# Residue replacements in a nanobody against a DUF1883 domain-containing protein

The target is a DUF1883 domain-containing protein.

Target sequence: MSNFIHSREFLSAGDIVIVECDHQCNVRVMDDANFQDYRRGGQHRYYGGFYQRLPARIAIPHDGYWNTTIDLGGGRANIRYNIGYLKNRAA

Starting nanobody, numbered sequentially along the chain: EVQLVESGGGVVQPGGSLRLSCVASRITFPPEMMAWYRQTPGNQRDWLATILLSGETYYADSVKGRFTVSRDNAKNTVYLQMNSLRPEDTALYYCRDLINNYWGQGTLVTVSS

This is the structural model for those sequences.
């Protein structure tokens, strides 16, 4: 049983995903193809990892739709969190 | 404090090639995510290509197949090989450290007959 928080957003190269969470958690930022693999329990590529300290700040390498996930390794789904984006850094 | 310096810009005929360089100095680690942008007067800077420290690369659709980004981590240098140049590629070209948001001063590329 996999339980995760998910947000999908169009982001540009150099944007930052900012994740706040009241627990240690896994934060992953993935393109659509890798997100599909993640959902299936398969091998996938992502940016981020396990964060003992929050907020996590994850830079976006290229334009596209990006999927941010938060999970506790199958643990609780009722965490306090925020997924935000720092955009327009290219000006 | 990181410093980025672009070079290699110039005037070239349509169909020609140029190779741009971006040297990073005053660093303790090679920059993880480096990118190329270009800007025409009155417009925003357009993202062109990104290269990761791993060598993984990404390209904007407008330059895919014509431009190649590469890096030499021993020299802290990122390159942009531009082939099959068109007048529309005329612009000021910048390199950028995506994570730390440092920009170079830019190098001018003019494609004209």

Every structure here is predicted, and every outcome is computed from those predictions rather than measured.

Trial 1. L98V/N101D is far inferior by the score to the parent sequence, the best design so far and here the starting nanobody. In the parent's CDR3, L98 rests against target A13, G14 and P61 and forms a backbone hydrogen bond to target R89, which binder N101 also contacts. The variant cannot be placed reliably on the target. A shorter, β-branched valine may fit poorly, but its effect cannot be separated from that of the aspartate.

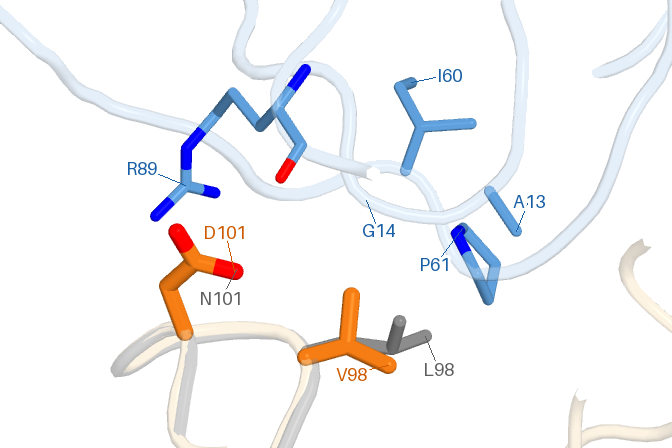
L98V/N101D overlaid on the parent pose near target A13, G14, P61 and R89, with old side chains gray, new ones orange and target residues blue. In every panel, a dashed line is a polar contact in that particular model; the text counts only contacts that most of the models share.

Trial 2. Y58A, in CDR2, scores as far inferior. The parent tyrosine hydrogen-bonds to target Y47 and lies against target P61 and H62, and without it no dependable complex is predicted. This single replacement suggests that the interface relies on the ring, its hydroxyl or both.

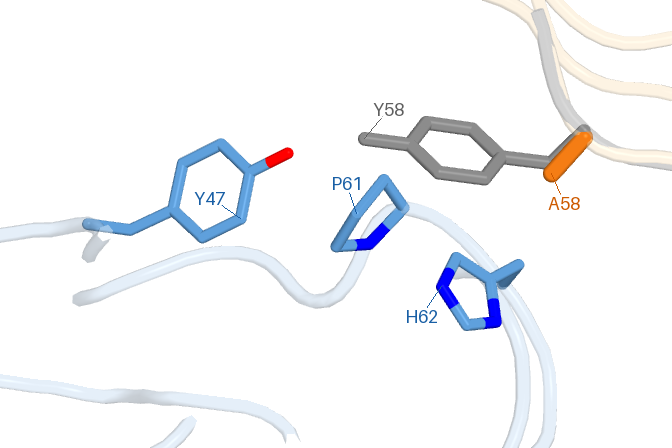
Y58A overlaid on the parent pose beside target Y47, P61 and H62.

Trial 3. M33W/T50I/L98D is inferior by a wide margin, with an uncertain binding mode. All three original residues touch target P61. Binder M33 also meets target Y47 and A59, while binder T50 hydrogen-bonds to the P61 backbone. Tryptophan adds bulk, isoleucine removes a hydroxyl and aspartate brings charge to a largely nonpolar patch, so any of them could be responsible.

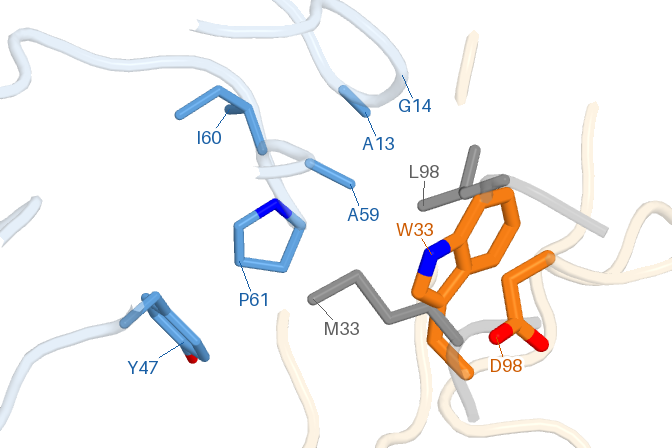
M33W/L98D on the parent pose, with target A13, G14, Y47, A59 and P61.

Trial 4. F29Y/L52P/I99L is far superior by the score and becomes the parent sequence. Binder I99 only grazes target A59 and R89, whereas L99 sits against target R57 and A59 and makes a backbone hydrogen bond to R57. Binder P52 keeps the contact that L52 has with target Y47, position 29 has no stable contact in either form, and binder L98 loses its contact with target P61. Leucine branches farther from the backbone than isoleucine and may fit the target strand better, although this trial does not isolate it.

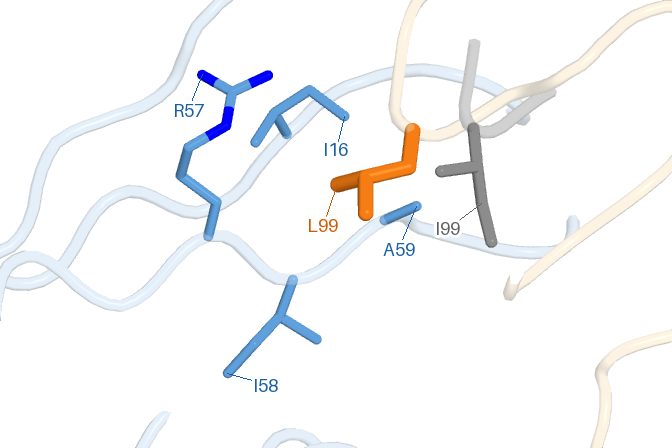
I99L beside target I16, R57, I58 and A59.

Trial 5. P52K/E56G/R96E proves far inferior to the new parent and yields no reliable complex. Glycine removes the salt bridge from binder E56 to target R45, and lysine puts a long, charged chain where proline meets target Y47. Binder R96 only brushes target A13, G14 and N88 to A90. Glutamate there might seem to suit target R89, but no benefit shows in this combination.

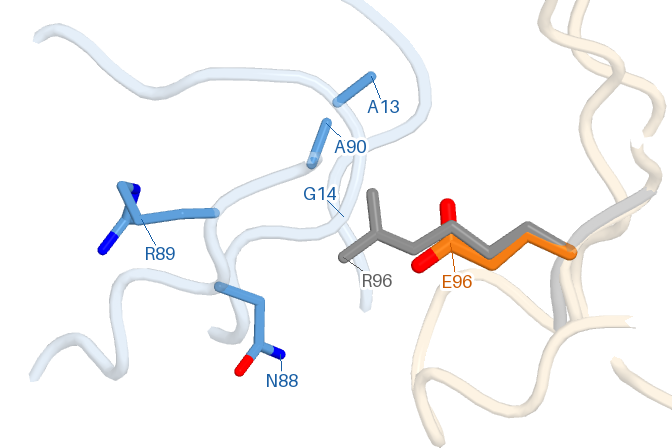
R96E on the parent pose, with target A13, G14, N88, R89 and A90.

Trial 6. For M33L/Y58H/L99I, the score is far inferior and the placement unresolved. Leucine has less reach than the methionine spanning target Y47, A59 and P61. Histidine may miss the tyrosine's hydrogen bond to target Y47, and isoleucine may give up the packing on target R57. Their separate costs are unknown.

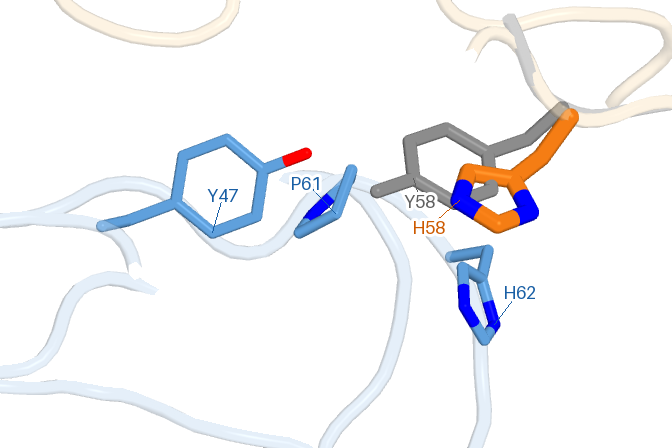
Y58H superimposed on the parent pose near target Y47, P61 and H62.

Trial 7. Y29F is about level with the parent sequence, which keeps Y29. Neither ring makes a lasting target contact from this CDR1 position. The gain in trial 4 therefore probably comes from L52P, I99L or both.

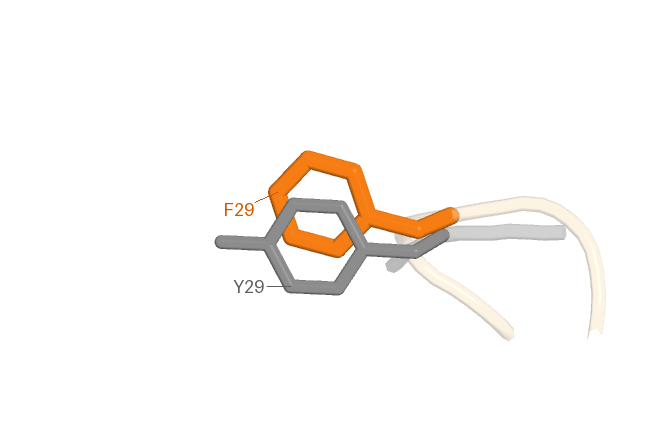
Y29F, with no target residue close enough to be drawn.

Trial 8. T50S/S54R/Y58I gives a greatly inferior score and no trustworthy pose. Serine keeps a hydroxyl for the backbone of target P61 but loses a methyl group, and arginine adds bulk and charge where binder S54 skims target Y47. Isoleucine removes the ring that meets target P61 and H62, a plausible cause given trial 2.

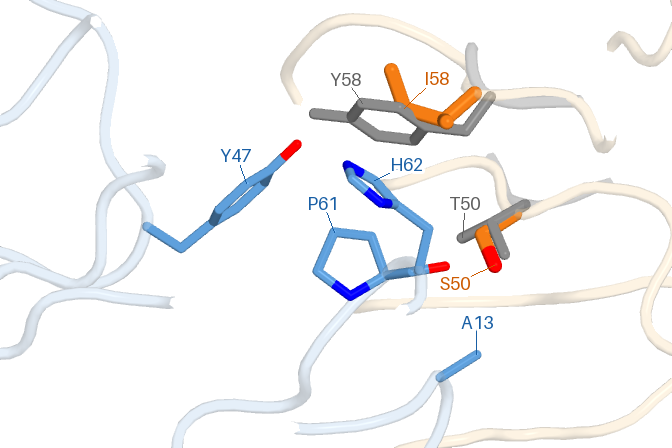
T50S/Y58I on the parent pose, with target A13, Y47, P61 and H62.

Trial 9. P31L/L99I is far inferior by the score, although a pose is still predicted. Binder I99 keeps target A59 but loses target R57, and its backbone hydrogen bond moves to target R89. Binder L98 and N101 also gain hydrogen bonds to R89, while binder R96 comes close to that like charge and binder P52 and Y37 lose target Y47 and A90, respectively. This supports leucine at 99, but P31L could also alter CDR1, even though position 31 has no steady contact before or after.

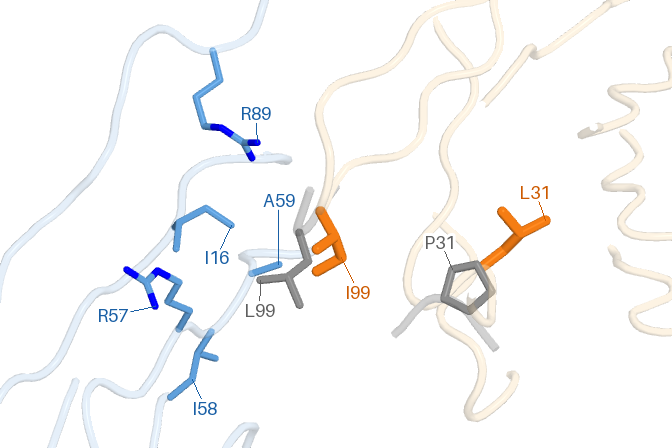
P31L/L99I with target I16, R57, A59 and R89.

Trial 10. Y58Q/R96W/N101S comes out far inferior, without a well-defined complex. Glutamine can form hydrogen bonds but offers no ring to target P61 and H62. Binder R96 and N101 make only glancing contacts around target N88, so the lost tyrosine is the likelier cause, although tryptophan could also crowd that region.

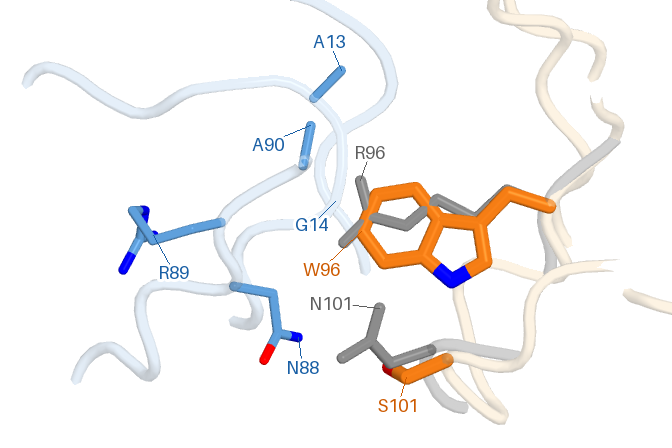
R96W/N101S overlaid on the parent pose near target N88, R89 and A90.

Trial 11. P30N is superior by the score and is carried forward. Neither residue at this CDR1 position contacts the target consistently, and binder Y37 loses its packing against target A90. The contacts do not explain the gain, though removing a proline may let the loop relax.

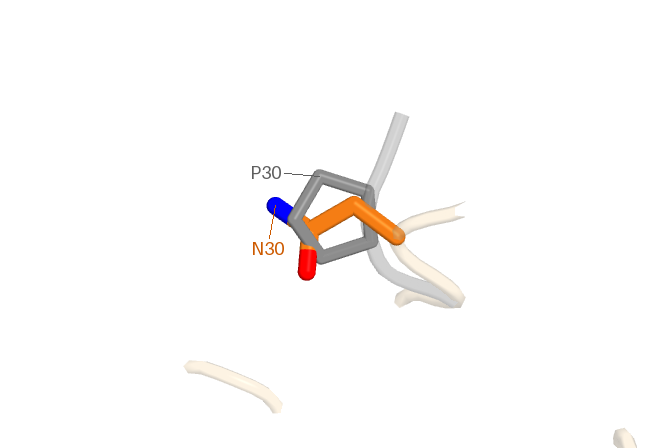
P30N, with no target residue near enough to appear.

Trial 12. S54G/E56H scores as superior, and both replacements enter the parent sequence. The salt bridge from binder E56 to target R45 gives way to histidine packing against the same arginine, so a charge pair is evidently not required. Position 54 has no stable contact in either form, but glycine may ease the CDR2 turn. Either replacement could account for the gain.

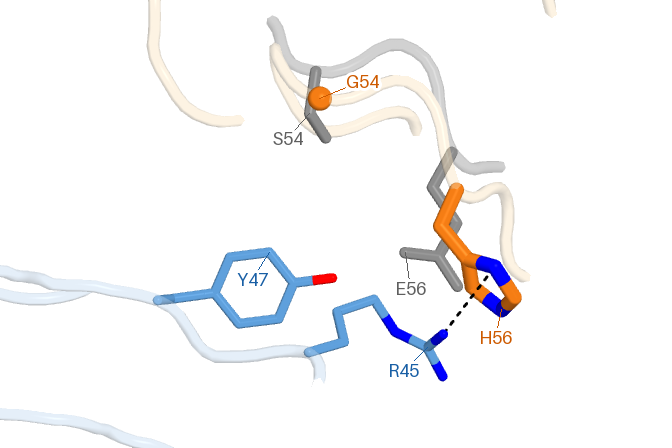
S54G/E56H beside target R45 and Y47.

Trial 13. L98V/L99K/N101P is inferior by a large margin and cannot be positioned with confidence. In the current parent, L98 touches target G14, L99 lies against target I16, R57 and A59, and both form backbone hydrogen bonds to target R89, which binder N101 also contacts. Lysine would bring positive charge near target R57, while valine and proline may distort this stretch of CDR3.

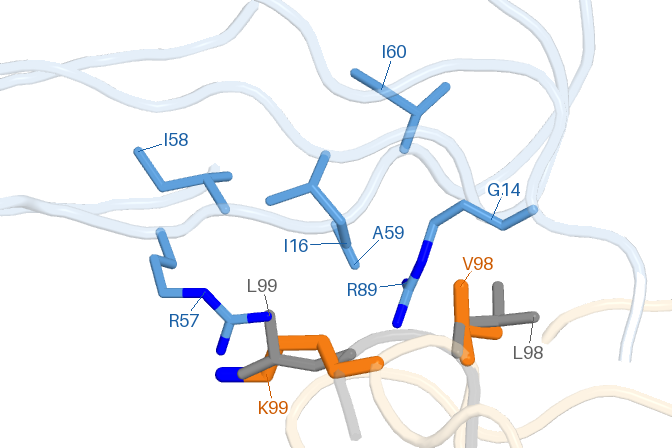
L98V/L99K on the parent pose, with target G14, I16, R57, A59 and R89.

Trial 14. With Y58P/R96E, the score is far inferior and the modelled pose is doubtful. Proline removes the tyrosine's contacts with target Y47, P61 and H62 and constrains the backbone. Binder R96 hydrogen-bonds to the backbone of target R89 despite their like charges, so glutamate may relieve repulsion at the cost of that bond.

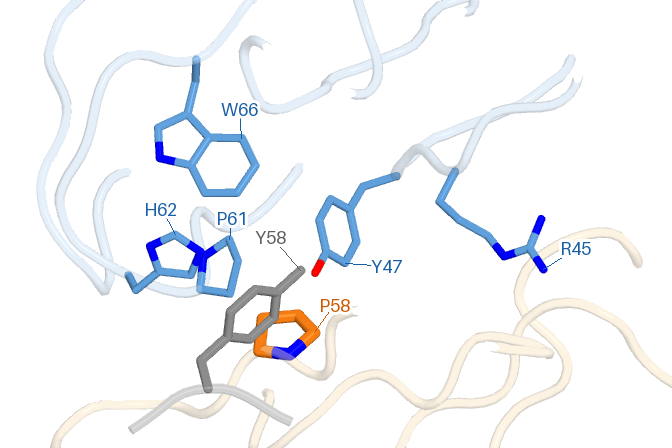
Y58P with target R45, Y47, P61, H62 and W66.

Trial 15. T50V/L98G/L99A is far inferior by the score, and no clear binding mode emerges. Valine resembles threonine in shape but lacks a hydroxyl for the backbone of target P61. Glycine and alanine strip away most of the nonpolar surface facing target G14, I16, R57 and A59. Both kinds of loss may contribute.

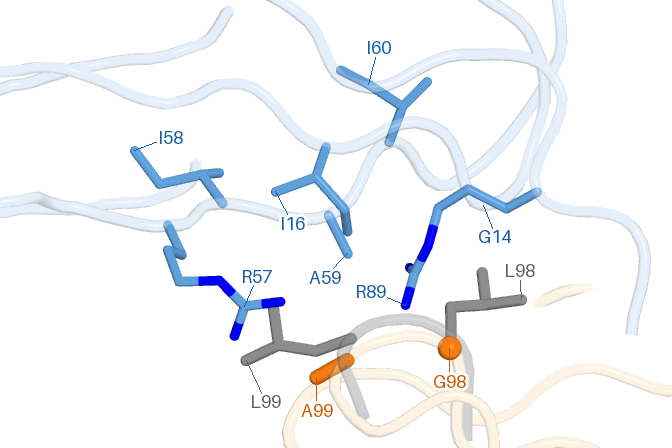
L98G/L99A overlaid on the parent pose near target G14, I16, R57 and A59.

Trial 16. L98K scores as far inferior, with no reliable placement. Lysine could in principle keep the backbone hydrogen bond to target R89, so this single replacement points to the side chain. A long, charged group probably fits poorly where leucine sits against target G14.

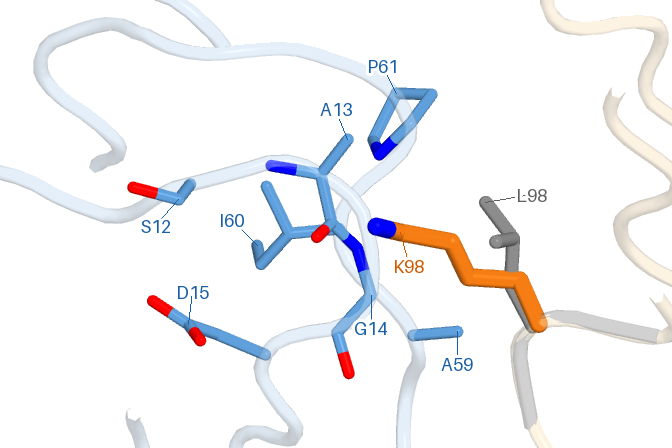
L98K on the parent pose among target A13, G14, D15, A59 and P61.

Trial 17. T50D/H56R is greatly inferior by the score, and its pose is uncertain. A charged aspartate cannot donate a hydrogen bond to the backbone carbonyl of target P61 as threonine can. Arginine at 56 would face the like charge of target R45. Either mismatch could explain the result.

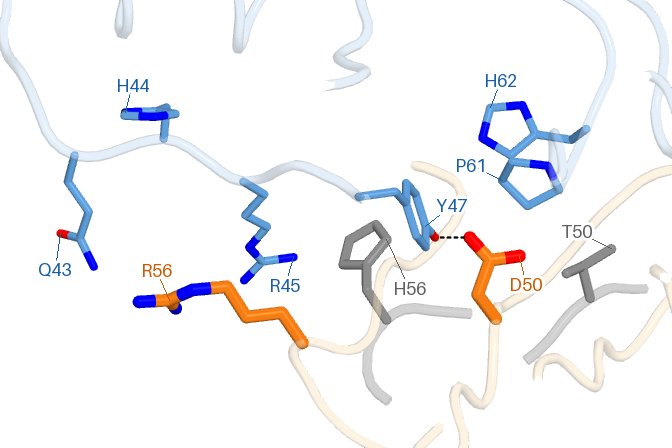
T50D/H56R with target R45, Y47, P61 and H62.

Trial 18. P52S/Y58I/R96K proves far inferior and gives no dependable complex. Serine and isoleucine replace two binder rings that rest against target Y47, and lysine keeps the charge of R96 but may not reproduce its bond to the backbone of target R89. The result matches the other trials that remove Y58, without isolating it.

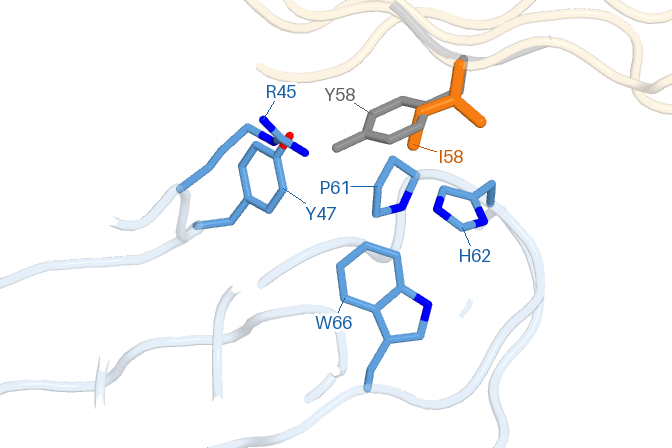
Y58I superimposed on the parent pose near target Y47, P61 and H62.

The best design is the parent sequence established in trial 12, which carries F29Y/P30N/L52P/S54G/E56H/I99L. It is far superior to the start by the score, and its interface is predicted with confidence.

Final sequence: EVQLVESGGGVVQPGGSLRLSCVASRITYNPEMMAWYRQTPGNQRDWLATIPLGGHTYYADSVKGRFTVSRDNAKNTVYLQMNSLRPEDTALYYCRDLLNNYWGQGTLVTVSS

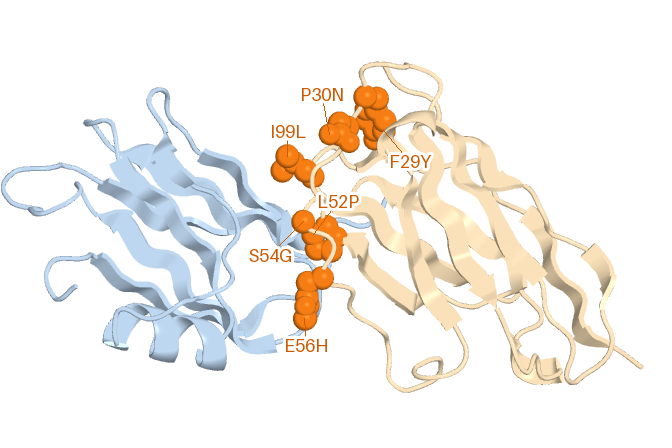
The whole final complex, with the target pale blue, the binder pale orange and side chains that differ from the start as orange spheres.

The predictions favor a binder that surrounds target Y47, P61 and H62 with close-fitting, uncharged side chains. The firmest evidence is for tyrosine at binder position 58, which supplies both a ring and a hydrogen bond. A flexible methionine at 33 and a hydrogen-bonding threonine at 50 also meet target P61, although both are tested only in combinations. Nearby, a compact proline at 52 suits target Y47, and histidine at 56, introduced with glycine at 54, suits target R45.

In CDR3, the predictions favor leucine at 98 against target G14 and probably leucine at 99 against target I16, R57 and A59, with both backbones and binder R96 and N101 engaging target R89. Away from the contacts, asparagine is preferred to proline at binder position 30. The changes to avoid for predicted binding are, most clearly, removing the tyrosine at 58 and putting a charge at 98. On the weaker evidence of combined replacements, they also include shortening or β-branching either leucine and exchanging the threonine at 50.